# Designing a minibinder for an ABC transporter ATP-binding protein

The target is an ABC transporter ATP-binding protein from Lachnospiraceae, possibly a single domain of it.

Target sequence: MGFVFQEFYLMDSLDVFENIMLPFYISKTVDNAKKERARMLMDQFGIRLLEKKMPTELSGGERQRVAICRALINDPEIIFADEPTGNLDSKSGKIVIDALKDINEHMGKTIIMVTHDPQMASYCSRLILLKDGVILEDLEKNRNQESFYQEILGKMKEL

Starting binder: DKNKLSSSLLIIAEKDNGPDPVLSNSEKMQAARAAGLLLMGKLMGDEELLKEAREMYIDYQINIRGASREEAEKAYDEFMESLKKILQ

Predicted complex (target, then binder):
């Protein structure tokens, strides 16, 4: 399985390539095919030119895309994203959400995202609304993001 | 096809008693994280993940929501019944 976190959890002492490859360094299973896969993922997520940069040289959106590549390196079936846009502005957050949607739609991965931000949630296709540990709603987006956002806000007000 | 649909879990944390200065954001979101991990564990058939996520959910109910052990276990059972309907 793959994990994406609000805090990114990149190792500041490692460059972008090393952060993405970190699972293989820990398991001592690095080989050339895995290195090529890391570079292919970096190309796919538009961070190939950042390969030798350190995390402190990156924007929040760039750091999150590095974290997404790391989560994908083991070819998981499911990605768990814990507040993946919590430290990002709206524009950078939408870029990260669009990347997660692309992983679902074009790579066939299941994305489970946890968030408290109704605007970010409105970009997804299905929403399980939780309050105090109880499932209150299971909503599907039927039209567009703006109408879904208003539906979500409406459900929150009924609480 | 159904397997290609994205899945999202929205967690709305209400401030029932206002901000608690001793609770971290992580503690306030613990139910949502547990719910997501329970869903992931069910989808993967991963019994160890399910056991860990259950403990996180029970801990939330007892230590954050103030439930008794019996109330927390009942809440967990009801949550899992709801989750089964979602996976249908």
């Amino acid at each position: 399985m793959g994990f994406v976190f609000q805090e990114f959890y990149l190792m500041d002492s490692l460059d972008v390539f090393e952060n993405i490859m970190l699972p293989f360094y820990i398991s001592k299973t690095v080989d050339n095919a895995k290195k090529e896969r890391a570079r292919m993922l970096m190309d796919q997520f538009g961070i190939r030119l950042l390969e030798k940069k350190m995390p402190t040289e990156l924007s929040g959106g760039e750091r999150q895309r590095v974290a997404i590549c790391r989560a994908l390196i083991n070819d998981p079936e499911i990605i768990f994203a814990d507040e993946p846009t919590g430290n990002l502005d709206s524009k950078s957050g939408k870029i990260v959400i669009d990347a997660l949607k692309d992983i679902n739609e074009h790579m066939g991965k299941t994305i489970i995202m946890v968030t408290h931000d109704p605007q970010m949630a409105s970009y997804c296709s299905r929403l399980i609304l939780l309050k105090d540990g109880v499932i209150l709603e299971d909503l599907e987006k039927n039209r567009n993001q703006e109408s879904f956002y208003q539906e979500i806000l409406g459900k929150m007000k009924e609480l | 096809d159904k397997n290609k649909l994205s899945s999202s879990l929205l967690i709305i944390a209400e401030k029932d008693n206002g901000p608690d200065p001793v609770l971290s954001n992580s503690e306030k979101m613990q139910a949502a994280r547990a719910a997501g991990l329970l869903l992931m564990g069910k989808l993967m058939g991963d019994e160890e993940l399910l056991k860990e996520a259950r403990e996180m959910y029970i801990d939330y109910q007892i230590n954050i929501r103030g439930a008794s052990r019996e109330e927390a276990e009942k809440a967990y059972d009801e949550f899992m019944e709801s989750l089964k309907k979602i996976l249908q």

All structures and binding effects here, however believable, are computed predictions rather than measurements.

## The binder's strand and first helix

Problem: How does E14S/L37F/L43M compare with the starting binder?

Solution: Predicted binding is essentially unchanged, so the start remains the incumbent. On the binder's strand, S14 gives up a salt bridge to target K131. In helix 1, F37 adds target F3 to its contact with F80, and M43 still rests on target I78. Gain and loss may cancel.

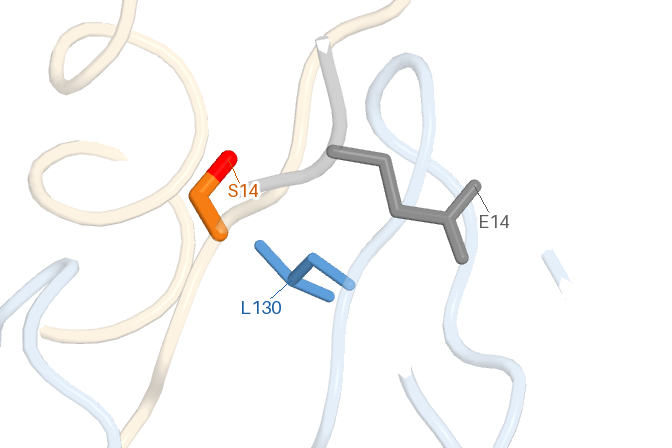
E14S near target L130, with the old side chain gray, the new one orange and target residues blue. Throughout, dashed lines are the polar contacts of just the one model drawn; some don't hold up in repeat predictions, and the text doesn't count them.

Problem: What does S6N/L9W/A13N/N25K do?

Solution: The modelled interface improves, and this variant becomes the incumbent. Binder L9 paired its backbone with target M113; W9 instead pairs with target R126 and I128 and lays its ring against M113, T115, A121, C124 and L127, suggesting a shifted strand register. N6 adds backbone pairing with target I111, while N13 and K25 reach target L159 and H116. Covering this largely nonpolar surface may help, but no mutation is tested alone.

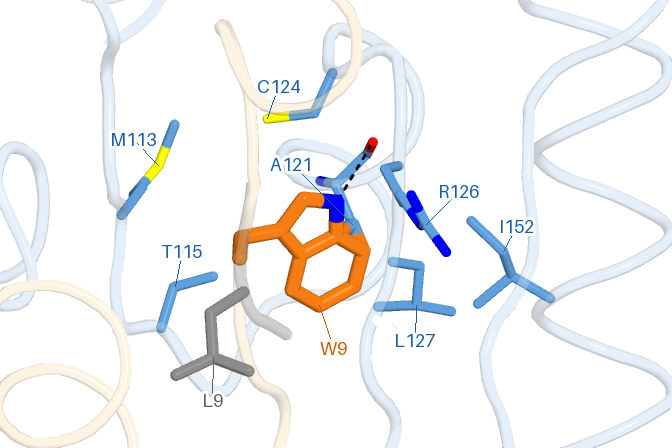
L9W among target M113, T115, A121, C124 and L127.

Problem: How does K2V/S8L/L83I fare?

Solution: It is a poorer predicted binder and is dropped. V2 gains a backbone hydrogen bond to target T110, and I83 packs on target I135. However, strand residue L8, now against target I128, loses serine's backbone pairing with target I111, and binder I86 leaves target D138. These losses may outweigh the added packing.

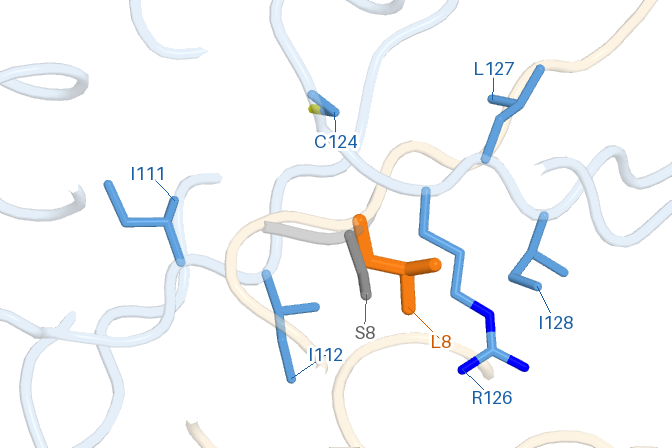
S8L near target I111, R126 and I128.

Problem: What follows from A32S/G36L/L37Q, all in helix 1?

Solution: The modelled interface deteriorates sharply, and the incumbent stays. S32 hardly contacts the target. L36 puts bulk against target F80 and V114 where glycine had no side chain, and polar Q37 loses F80. The pose shifts, separating binder R33 from target D82. Crowding and lost hydrophobic contact are both plausible causes.

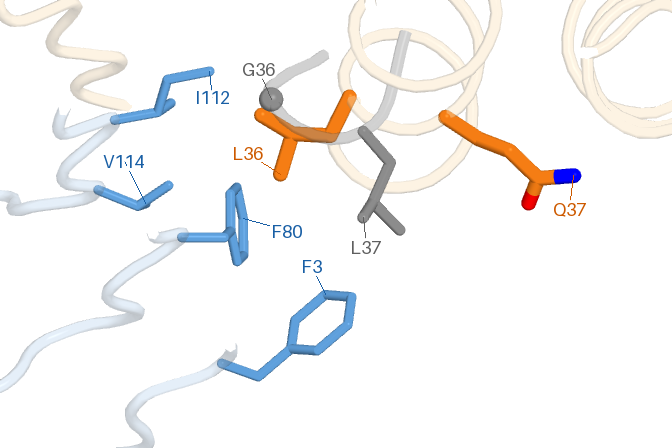
G36L/L37Q beside target F3, F80, I112 and V114.

## The N-terminal loop and strand pairing

Problem: Where does L5Q/N6L/A35I stand against the incumbent?

Solution: It is inferior by the score and is set aside. In the N-terminal loop, L6 takes over L5's packing on target R126 but loses the backbone bonds to target N104 and I111. Helix residue I35 gains contact with target L130 and G133, apparently too little to offset a looser loop.

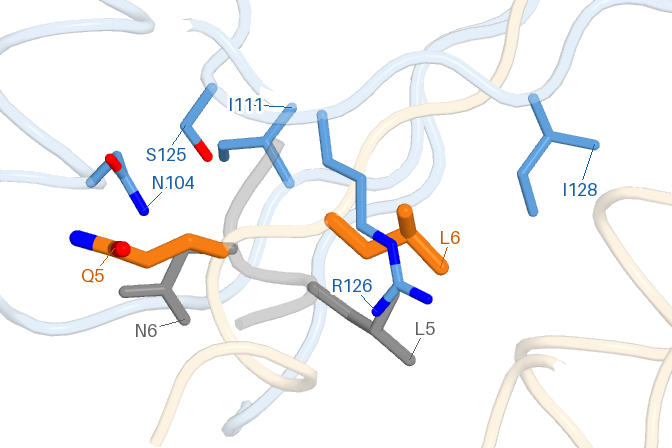
N6L/L5Q near target N104, I111 and R126.

Problem: What is the effect of L5M/S8E/M44I?

Solution: The mutations are predicted to destabilize the complex and are not kept. M5 loses target R126, which E8 now touches without a salt bridge, while retaining its backbone pairing. I44 keeps target I78 but leaves M1, which binder L49 picks up. These exchanges do not clearly explain the decline.

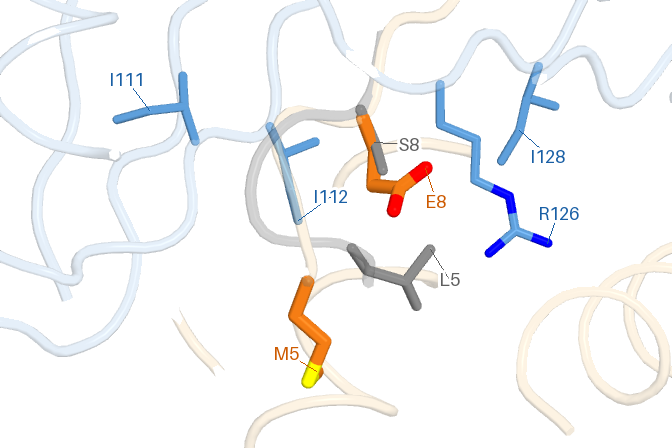
S8E/L5M near target I111, I112 and R126.

Problem: How does L10G/I12L/N17S compare?

Solution: It is a better predicted binder and becomes the incumbent. G10 pairs with target R126 and I128 instead of T115, so the register seems to shift again. I12 only grazed the target; L12 packs into a pocket including target T115, P118, A121, L127 and L129, and pairs with I128 and L130. Loop residue S17 makes no lasting contact. Glycine may allow the strand to settle so that leucine fills the pocket, though their contributions cannot be separated.

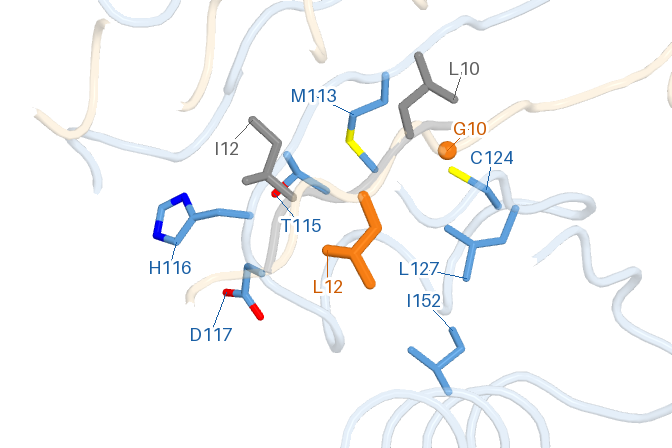
I12L/L10G near target M113, T115, H116 and L127.

## Helix 1 and the loops flanking the strand

Problem: What happens with D1H/A31Y/R33M?

Solution: This is a far poorer predicted binder, and it is discarded. Position 1 stays clear of the target. Y31 packs on target L130 and hydrogen-bonds to the backbone of G133 and V134, but neutral M33 cannot keep arginine's salt bridge to target D82. Binder M29, M40 and Y57 also lose contacts. The missing charge pair, the bulky tyrosine or both may be responsible.

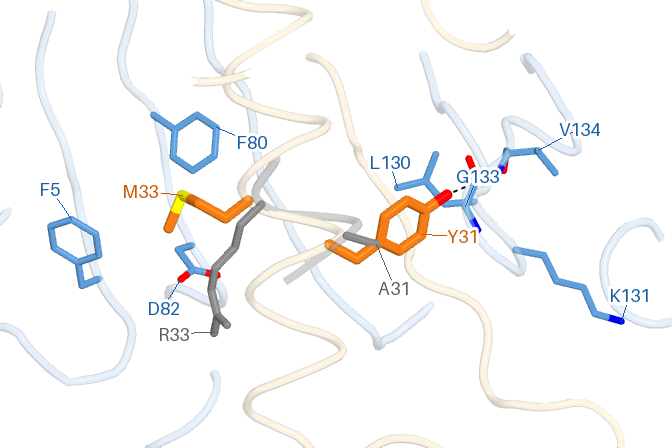
A31Y/R33M with target F80, D82, L130, G133 and V134.

Problem: How does N6L/S7A/A31E/Q61M perform?

Solution: It is greatly inferior by the score, leaving the incumbent in place. L6 moves onto target R126, A7 loses the backbone bonds to target N104 and I111, and binder E14 unpairs from target L130. E31 brings an acid against target D132, which M61 only brushes. Frayed strand pairing and an unsuitable charge could each contribute.

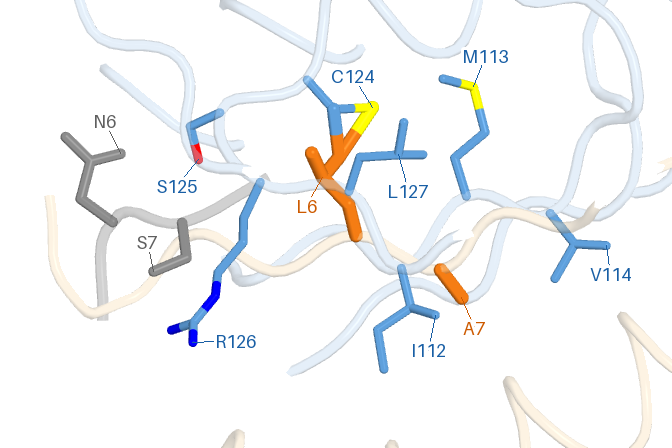
S7A/N6L near target M113, S125 and R126.

Problem: What does L5W/K15N/L43K change?

Solution: The modelled interface is about as good as before, and the incumbent holds. W5 gains a backbone bond to target T110, while binder S7 loses one to N104. N15 leaves target H116, and K43 keeps little of leucine's packing on target I78. Those side-chain contacts appear dispensable.

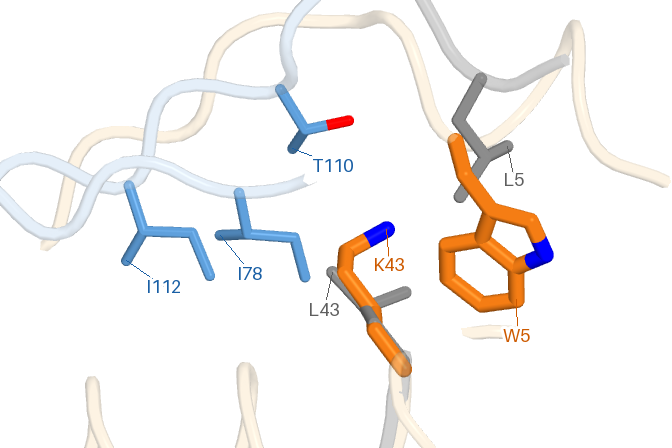
L43K/L5W near target I78, T110 and I112.

Problem: What is the outcome of D1S/S7E/S8I/K15Q?

Solution: The variant is level by the score and is not adopted. S1 and Q15 make no lasting contact. E7 trades a bond to target N104 for one to S125. I8 loses some hydrogen bonding to target S125 but adds packing on K101, N104 and I111. Both keep their backbone pairing, which may be why the changes are tolerated.

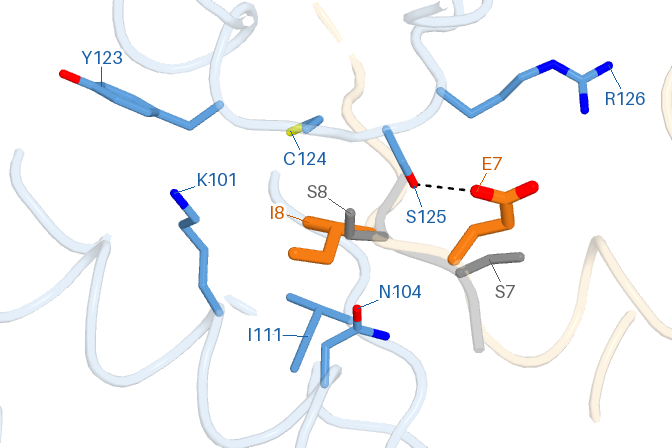
S8I/S7E near target K101, N104, I111 and S125.

Problem: How does helix 1 respond to M29V/L37E/M40F?

Solution: The mutations are predicted to destabilize the complex severely and are rejected. Shorter V29 loses target T115. E37 loses target F3 and sets a charge against F80. F40 keeps target M1, I78 and I112 but misses both F3 and F80. This hydrophobic patch seems better served by leucine and flexible methionine.

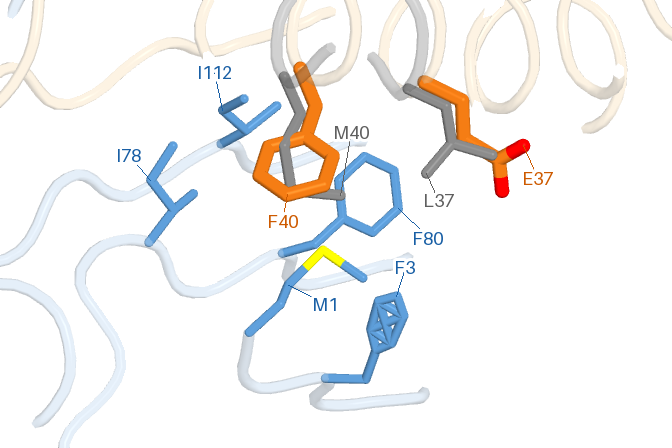
M40F/L37E against target M1, F3, I78, F80 and I112.

## The strand's side chains and the helix ends

Problem: How does D1R/L12I/K15R compare?

Solution: Predicted binding hardly moves, so the incumbent remains. R1 is out of contact, and R15 leaves target H116 to graze D132. I12 loses target H116 and D117 but keeps the pocket's nonpolar core and its backbone pairing. In this register, either aliphatic residue seems to fit.

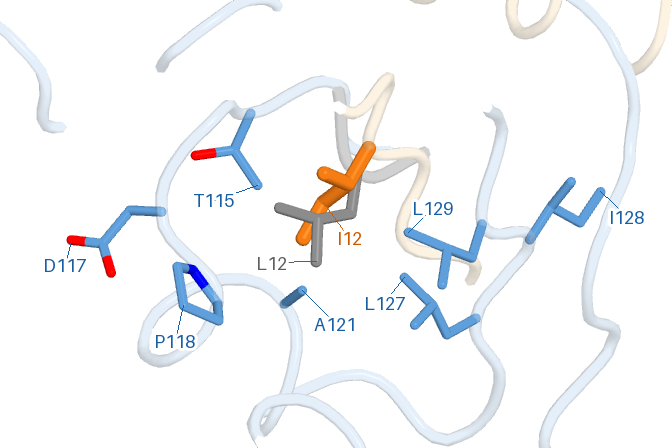
L12I among target T115, P118, A121, L127 and L129.

Problem: What results from W9M/D16W/I86E?

Solution: The modelled interface deteriorates greatly, and nothing is carried forward. Binder W9 now pairs with target I111 and M113; M9 preserves this but loses packing on target I112. W16 removes a like-charge contact with target D132 but finds no partner. In helix 3, E86 loses target I135 and sits near acidic D138. Reduced hydrophobic cover and new repulsion probably both matter.

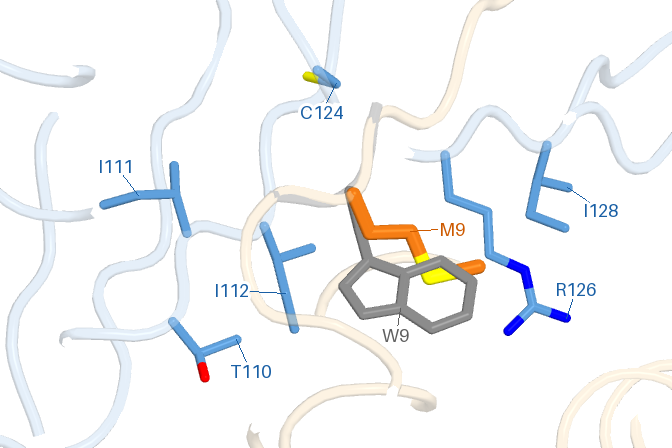
W9M beside target I112, R126 and I128.

Problem: How does K15E/M44L/L49I fare?

Solution: It is superior by the score and becomes the incumbent. At the end of helix 1, L44 exchanges target M1 for E77 while keeping I78; I49 in helix 2 still covers M1. E15 leaves target H116 and approaches D132, an unfavorable charge match. Yet binder E14 and D16 gain backbone bonds to D132, and L12 reaches target M156. The extended pairing may explain the gain.

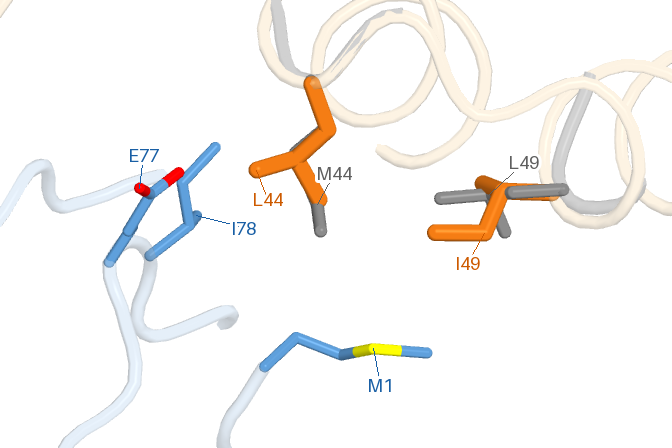
M44L/L49I near target M1, E77 and I78.

## The whole interface

This last incumbent is the best design overall, a far better predicted binder than the start, with a confidently modelled interface. It carries S6N/L9W/L10G/I12L/A13N/K15E/N17S/N25K/M44L/L49I.

Final binder: DKNKLNSSWGILNEEDSGPDPVLSKSEKMQAARAAGLLLMGKLLGDEEILKEAREMYIDYQINIRGASREEAEKAYDEFMESLKKILQ

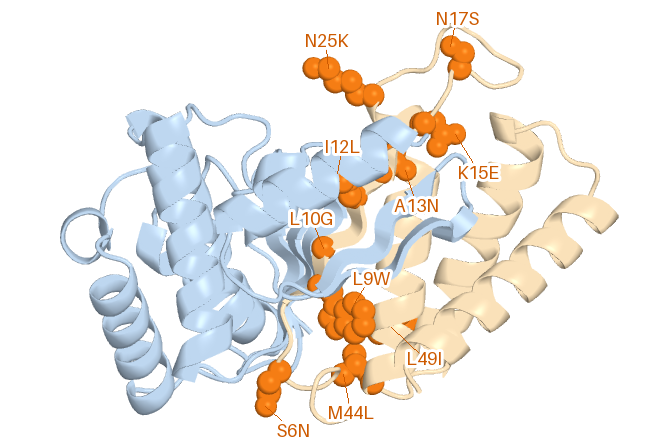
The final complex, with the target pale blue, the binder pale orange and side chains that differ from the start as orange spheres.

The predictions favor a binder strand, roughly positions 7 to 14, paired on one side with target I111 to T115 and on the other with S125 to D132. Its preferred side chains are tryptophan at 9, glycine at 10, and leucine or isoleucine at 12 for the pocket around target A121 and L127.

In helix 1, they favor methionine at 29 and 40, leucine or phenylalanine at 37 against target F3 and F80, and arginine at 33 opposite target D82. Elsewhere, binder I86 covers target I128 and I135, and binder R65 forms a salt bridge with target D132. Binder positions 1, 15 and 43 appear permissive.

Since every mutation came with others, the cautions are inferences. The predictions disfavor leucine at binder position 6, larger residues at 31 or 36, polar residues at 37, removing the charge at 33, and an acid at 86. Added side-chain contacts seem a poor trade when they cost backbone pairing.